The target was the HTH arsR-type domain-containing protein from Candidatus Lokiarchaeota archaeon; domains of this family are typically found in DNA-binding transcriptional regulators. Every structure and every effect on binding described here was computed from models, and none has been tested by experiment.

Target sequence: MEESKKDKIRLIKKQFRKNTIYKFLQENMEIIANEDRFLILNLLNEKPCLLSDIEEALKKSQPSISHHLRILEKQNLIESNQKGKFKEYSISKQSFEKLLSIWNQWFHEIRLKDF

Starting design: DEDDDDDEDELEELLDEALYMLYRAIDAFERYKKAQKEESSSGGDKEAKELESKEIILVLRYMKKAFKALMKLMLLDD

The starting binder was a small protein with two interface helices. In its modelled pose, the first helix met the target's Lys5 and Ile9 through Leu15, its Trp103, Trp106 and Phe107 through Leu22, and its Glu97 through Tyr32 and Gln36. The second helix placed Leu60, Met63, Phe67 and Leu70 against a largely nonpolar surface that included the target's Phe16, Met29, Phe38, Phe96, Leu100 and Trp103. Charged pairs lay around these contacts: binder Glu8 with target Lys6, Asp16 with Lys5, Glu52 with Lys93, Lys64 and Lys68 with Glu35, and Asp78 with Lys13.

## Step 1: positions 15, 22 and 60

Three substitutions were made together: leucine 15 to phenylalanine, leucine 22 to lysine and leucine 60 to valine. In the starting design, Leu15 lay on the target's Lys5, Lys8 and Ile9, Leu22 on its Trp103, Trp106 and Phe107, and Leu60, in the second helix, on its Phe38 and Phe96. The triple variant underperformed the starting design in silico, which remained the current lead. No reliable placement was obtained for the variant, so its new contacts are unknown and the loss cannot be assigned to any one substitution.

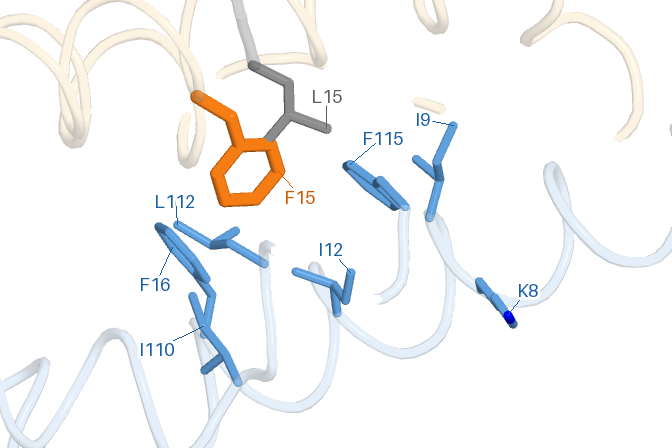
Close-up of leucine 15 to phenylalanine, old side chain gray and new one orange, with target residues including Lys8, Ile9, Ile12 and Phe16 in blue. Throughout, dashed lines are the polar contacts of just the one model drawn; the text counts only contacts that most of the models share.

## Step 2: position 67

The substitution was phenylalanine 67 to tyrosine, in the second helix. Phe67 packed against the target's Gln26, Met29, Glu30 and Ala33. Predicted affinity was essentially unchanged, and the current lead stayed in place. Tyr67 kept its contacts with Met29, Glu30 and Ala33 but lost the one with Gln26. The two side chains share an aromatic ring of similar size, which probably explains the even result.

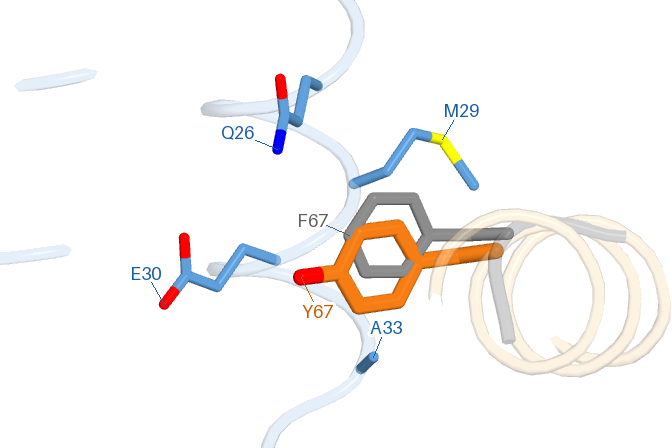
Close-up of phenylalanine 67 to tyrosine, with the target's Gln26, Met29, Glu30 and Ala33.

## Step 3: position 70

Leucine 70 to arginine was tried next. This second-helix leucine sat against the target's Phe16, Trp103 and Trp106. The modelled interaction got weaker, so Leu70 was retained. The arginine variant gave no dependable pose, but a likely reason is that a charged side chain suits this aromatic, mostly nonpolar pocket less well than leucine.

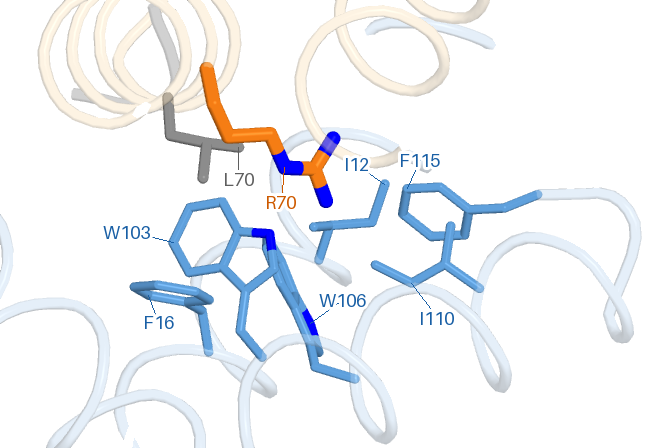
Close-up of leucine 70 to arginine, with target residues including Phe16, Trp103 and Trp106.

## Step 4: position 22

Here leucine 22 to lysine was made alone. Leu22, in the first helix, touched the target's Trp103, Trp106 and Phe107. The variant was predicted to bind about as well as the current lead, which was not replaced. Lys22 reached only Phe107, and the binder shifted on the target. Glu8 lost its salt bridge with Lys6, and Leu15 came away from Lys8 and Ile9. In exchange, the backbone of Met74 hydrogen-bonded to Lys13, and Leu76 and Asp78 moved onto Ile9. These gains may have offset the losses.

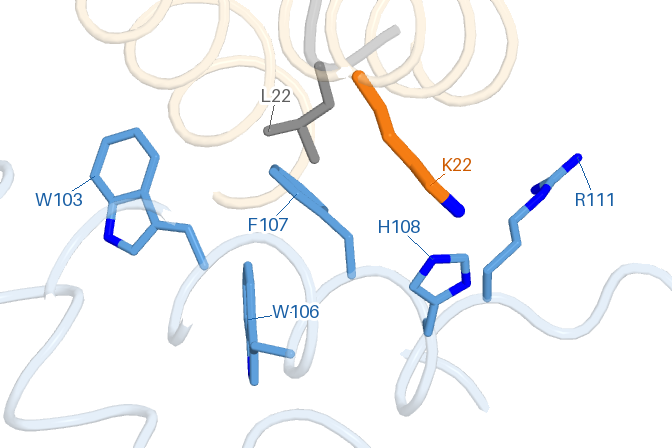
Close-up of leucine 22 to lysine, with the target's Trp103, Trp106, Phe107, His108 and Arg111.

## Step 5: positions 12, 56 and 57

Glutamic acid 12 to phenylalanine, isoleucine 56 to asparagine and isoleucine 57 to leucine were combined. Glu12, in the first helix, lay against the target's Lys5. In the second helix, Ile56 packed on Asn45, while Ile57 only grazed Asn42, Asn45 and Glu46. Together the substitutions were expected to hurt binding, and none was kept. The model did not settle on a trustworthy placement, so neither the new contacts nor the individual effects can be read.

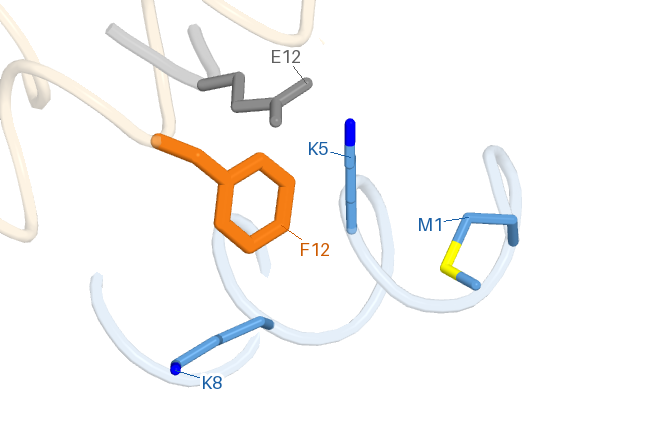
Close-up of glutamic acid 12 to phenylalanine, with the target's Met1, Lys5 and Lys8.

## Step 6: position 53

Serine 53 to glutamine was made on its own, in the second helix. Both the backbone and the side chain of Ser53 hydrogen-bonded to the target's Asn45. In silico, the variant and the current lead were nearly level, and the lead was kept. Gln53 preserved the backbone bond, while its longer side chain packed on Glu46 and hydrogen-bonded to that residue's backbone. Elsewhere, Asp16 lost its salt bridge with Lys5. One polar side chain replacing another may account for the small net effect.

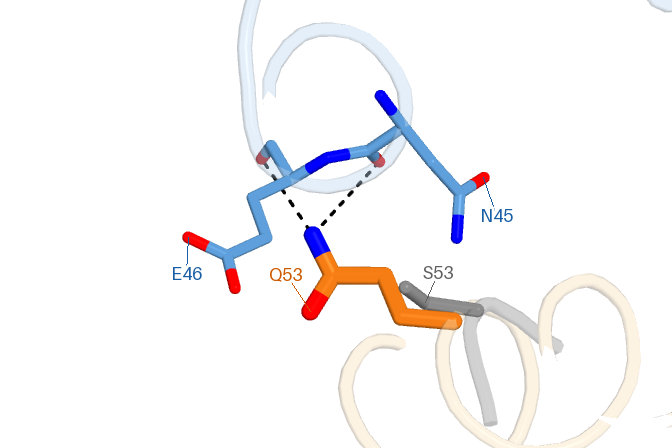
Close-up of serine 53 to glutamine, with the target's Asn45 and Glu46.

## Step 7: position 73

The substitution was leucine 73 to lysine, in the second helix, where the leucine rested on the target's Ile9. Predicted affinity was lower, and Leu73 stayed. The lysine's contacts could not be modelled with confidence, though placing a charge where leucine had met a nonpolar isoleucine is a plausible cause.

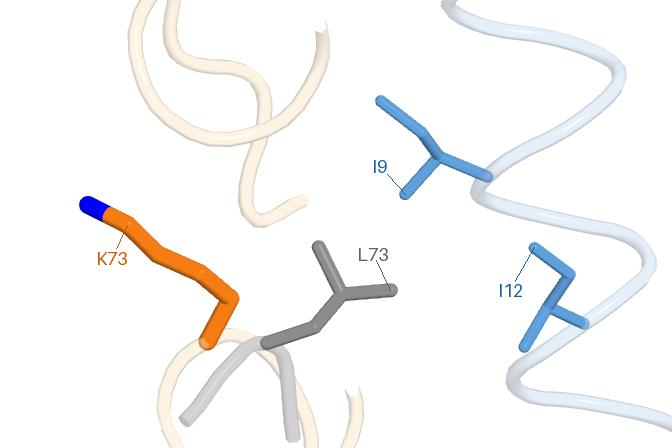
Close-up of leucine 73 to lysine, with the target's Ile9 and Ile12.

## Step 8: positions 60, 61 and 74

Leucine 60 to isoleucine, arginine 61 to serine and methionine 74 to leucine were introduced together in the second helix. Leu60 packed on the target's Phe38 and Phe96, Arg61 had only marginal contact with Phe38, and Met74 covered Lys13, Phe16 and Arg17. The set neither helped nor hurt appreciably in the predictions, so the current lead stood. Ile60 kept both phenylalanine contacts, Ser61 remained marginal, and Leu74 exchanged Arg17 for Ile12. At positions 60 and 74, one nonpolar side chain replaced another of similar size, which fits the flat result.

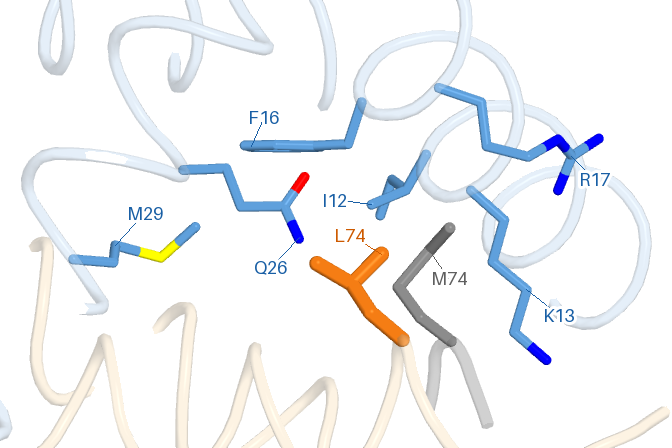
Close-up of methionine 74 to leucine, with the target's Ile12, Lys13, Phe16, Arg17, Gln26 and Met29.

## Step 9: position 28

Alanine 28 to lysine changed a first-helix residue with no steady contact to the target. The variant outperformed the current lead in silico and replaced it, so Lys28 was carried forward. The lysine made no steady contact either, but the pose shifted. Leu51 now packed on the target's Glu97, Ile56 on Lys93, and the side chain of Ser53 hydrogen-bonded to the backbone of Asn45. Glu8 lost its salt bridge with Lys6. Lys28's own contacts do not explain the gain.

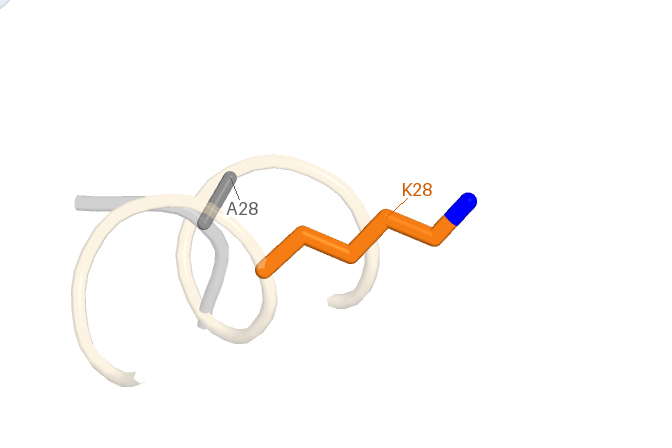
Close-up of alanine 28 to lysine, the old binder laid onto the new pose, with no target residue close enough to be drawn.

## Step 10: position 51

Leucine 51 to lysine was tested in the new lead. At this point in the second helix, Leu51 packed on the target's Phe96, Glu97 and Leu100, and its backbone hydrogen-bonded to Glu97. The substitution was expected to hurt, and leucine was kept. No firm pose emerged for Lys51. Losing leucine's nonpolar contact with Phe96 and Leu100 may have outweighed any attraction to Glu97.

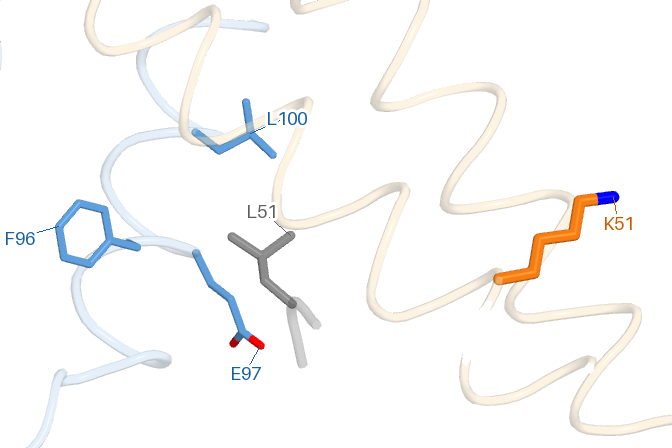
Close-up of leucine 51 to lysine, the variant laid onto the earlier design's pose, with the target's Phe96, Glu97 and Leu100.

## Step 11: position 51 again

This time the substitution was leucine 51 to valine, replacing the same contacts with Phe96, Glu97 and Leu100. The modelled interaction was again weaker than in the current lead, which did not change. Valine's placement was uncertain too. It is nonpolar but smaller than leucine, so reduced contact is a reasonable inference.

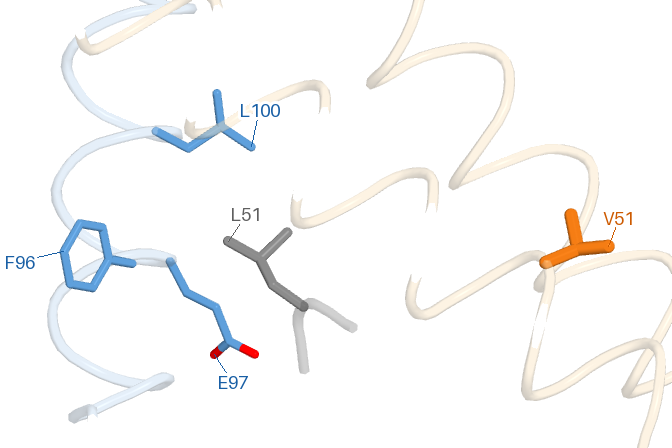
Close-up of leucine 51 to valine, the variant laid onto the earlier design's pose, with the target's Phe96, Glu97 and Leu100.

## Step 12: position 68

Lysine 68 to arginine altered a second-helix residue that formed a salt bridge with the target's Glu35. The variant underperformed in silico, and Lys68 was retained. Arginine carries the same positive charge, so charge alone does not explain the result, and without a reliable pose the cause stays open.

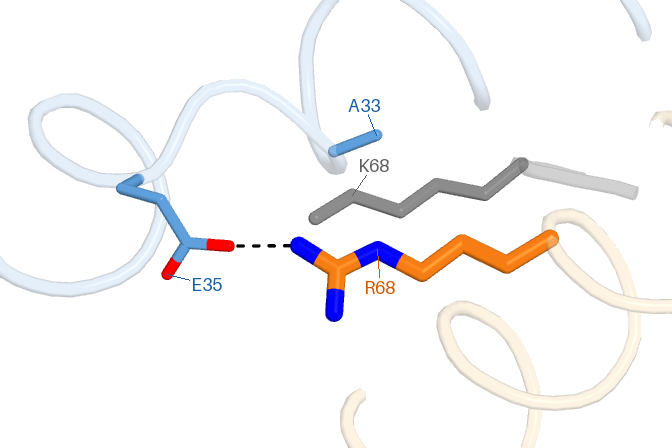
Close-up of lysine 68 to arginine, with the target's Ala33 and Glu35.

## Step 13: positions 26, 56 and 67

Isoleucine 26 to glutamic acid, isoleucine 56 to leucine and phenylalanine 67 to tyrosine were combined. In the first helix, Ile26 packed on the target's Trp103, Asn104 and Phe107. In the second, Ile56 touched Asn45 and Lys93, and Phe67 touched Met29. Predicted affinity was higher, and all three substitutions entered the current lead. Glu26 stayed on Phe107 and formed a salt bridge with Arg111. Tyr67 packed on Gln26, Met29, Glu30 and Trp103, and hydrogen-bonded to Glu30 and to the backbone of Gln26. Leu56 made only slight contact. The pose also shifted, restoring the salt bridge from Glu8 to Lys6 and adding one from Glu12 to Lys5. The added polar and charged pairings may have helped, but the three contributions were not separated.

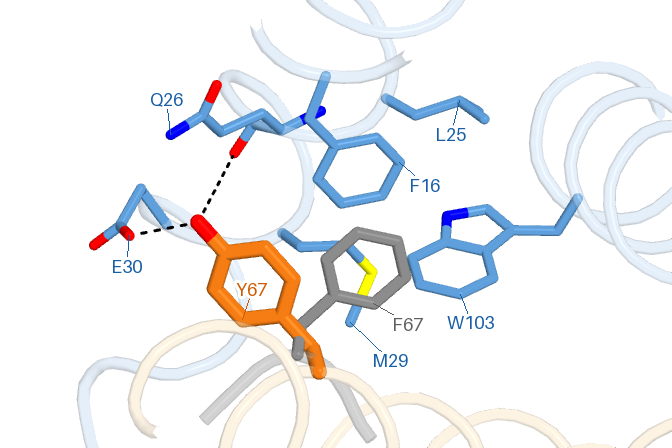
Close-up of phenylalanine 67 to tyrosine, with target residues including Gln26, Met29, Glu30 and Trp103.

## Step 14: positions 12, 60 and 61

The substitutions were glutamic acid 12 to tyrosine, leucine 60 to glutamine and arginine 61 to histidine. Glu12 touched the target's Met1 and Lys5 and formed a salt bridge with Lys5, Leu60 packed on Phe38 and Phe96, and Arg61 barely met Phe38. The combination was predicted to bind less well, and the current lead was unchanged. Tyr12 hydrogen-bonded to Lys8 and to the backbone of Phe115. Gln60 kept both phenylalanines and gained a hydrogen bond to Asn45, while His61 stayed marginal. Leu15 left Lys5 and Ile9 for Phe16. Losing Glu12's negative charge beside Lys5 may have contributed, though the three effects cannot be told apart.

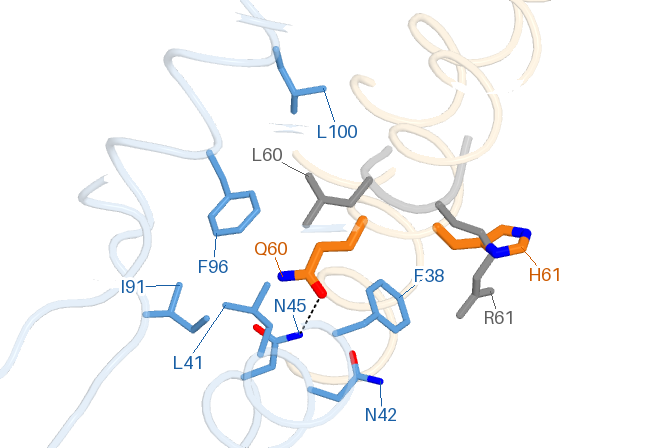
Close-up of leucine 60 to glutamine and arginine 61 to histidine, with target residues including Phe38, Asn45, Phe96 and Leu100.

## Step 15: positions 26, 71 and 78

Glutamic acid 26 to valine, methionine 71 to arginine and aspartic acid 78 to glutamine were made together. Glu26 packed on the target's Phe107 and paired with Arg111, Met71 lay on Phe16, and Asp78, at the end of the chain, paired with Lys13. The modelled interaction weakened, and none of the three was adopted. Val26 kept only Phe107, and neither Arg71 nor Gln78 held a steady contact, although neighboring Asp77 took over the salt bridge with Lys13. The lost pairing with Arg111 and the lost nonpolar contact with Phe16 are plausible contributors, but their shares are unknown.

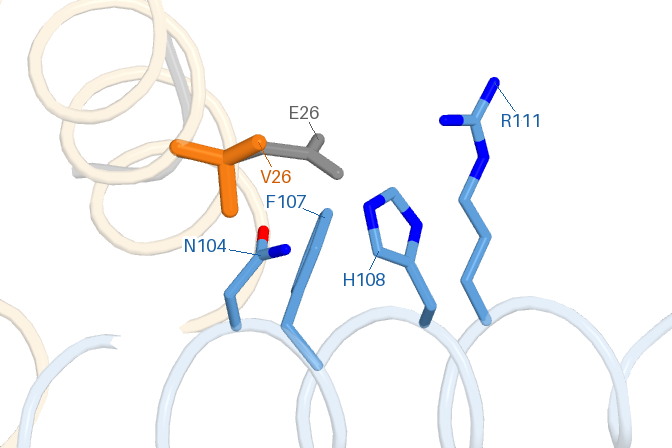
Close-up of glutamic acid 26 to valine, with the target's Asn104, Phe107, His108 and Arg111.

## Step 16: position 11

Leucine 11 to tryptophan was a single substitution in the first helix, where the leucine only brushed the target's Met1 and Ile9. Its predicted effect was a large gain, and Trp11 joined the current lead. The new side chain packed on Lys5, Lys6 and Ile9, while Leu15 and Leu19 gained contact with Phe115. There was a cost: Glu12 lost its salt bridge with Lys5 and came near the like-charged Glu2. Tryptophan's much larger aromatic surface probably explains the improved contact.

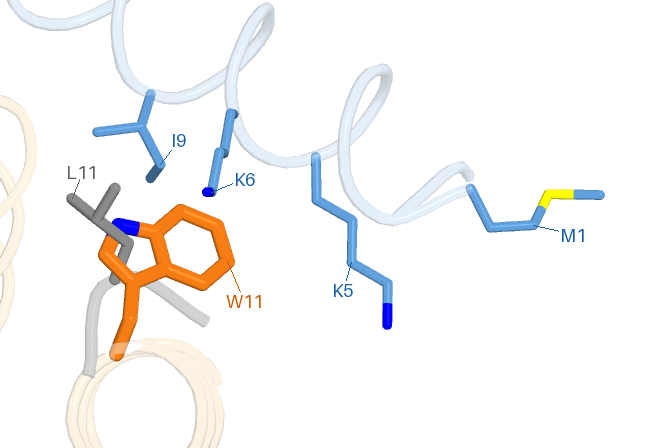
Close-up of leucine 11 to tryptophan, with the target's Met1, Lys5, Lys6 and Ile9.

## Step 17: positions 53, 54 and 73

Serine 53 to glutamine, lysine 54 to glycine and leucine 73 to methionine were combined in the second helix. Ser53 hydrogen-bonded to the target's Asn45 through both backbone and side chain, Lys54 had no steady contact, and Leu73 packed on Ile9. The set fell far behind the current lead in silico and was not carried forward. Gln53 kept the backbone bond, and its side chain turned to the backbone of Glu46. Gly54 touched nothing steadily, and Met73 barely met Lys13. The pose shifted, and Trp11 gave up Lys5 and Lys6 for Lys13. Weaker packing by Trp11 and at position 73 may be involved, but the set does not show which substitution mattered most.

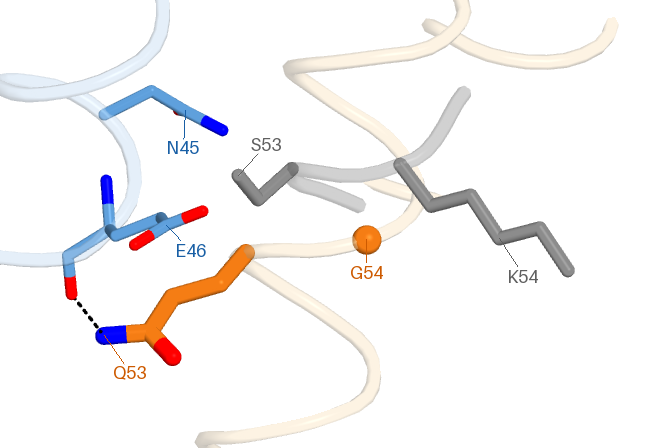
Close-up of serine 53 to glutamine and lysine 54 to glycine, with the target's Asn45 and Glu46.

## The overall best design

The strongest prediction belonged to the design from step 16. It differed from the starting design by Trp11, Glu26, Lys28, Leu56 and Tyr67, and its predicted affinity was much higher.

Final design: DEDDDDDEDEWEELLDEALYMLYRAEDKFERYKKAQKEESSSGGDKEAKELESKELILVLRYMKKAYKALMKLMLLDD

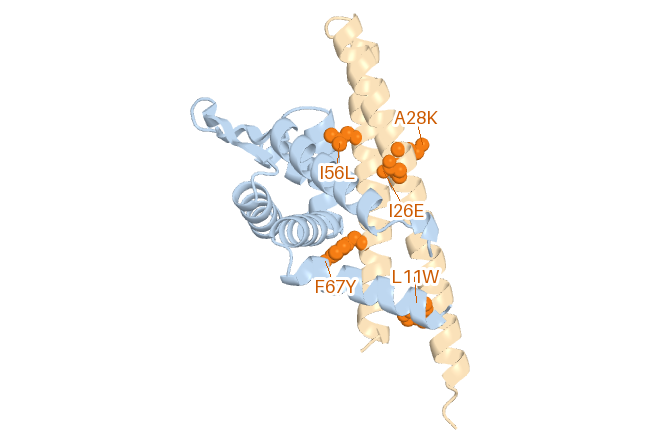
The whole final complex, target pale blue and binder pale orange, with the side chains that differ from the starting design as orange spheres.

## What this target wants from a binder

The predictions favor a nonpolar face on both binder helices, with charged and polar groups placed to match the target around it. Position 11 showed the clearest single gain: a large aromatic side chain there covered the target's Lys5, Lys6 and Ile9. Position 51 favored leucine over both lysine and valine, which suggests that nonpolar character and size both count beside Phe96 and Leu100. Leucine was also preferred to arginine at position 70 and to lysine at position 73. Methionine at 73 appeared only in a weaker mixed set, so its own effect is unknown.

Other nonpolar positions were more forgiving or less clearly resolved. Lysine at 22 was nearly neutral by itself, and isoleucine at 60 and leucine at 74 were tolerated together. Valine and glutamine at 60 occurred only in weaker sets. Position 67 accepted either phenylalanine or tyrosine; tyrosine was neutral alone and later part of an improved set.

Charge should complement the target. Acidic side chains suit the surroundings of Lys5, Lys6, Lys13, Lys93 and Arg111, and basic ones suit Glu35. Glutamic acid at 26 fits this pattern, as does keeping it at 12, but both were varied only within mixed sets. Matching charge was not always enough, since arginine did not equal lysine at position 68. Serine and glutamine were about equal at position 53 when exchanged alone. Lysine at 28 was favored for reasons its contacts do not reveal.

Met63, Lys64, Tyr32 and Gln36 also made contacts in the final model, but they were never varied, so their importance is inferred from the pose alone. The main things to avoid are charge in the pockets filled by Leu51, Leu70 and Leu73, and trimming Leu51.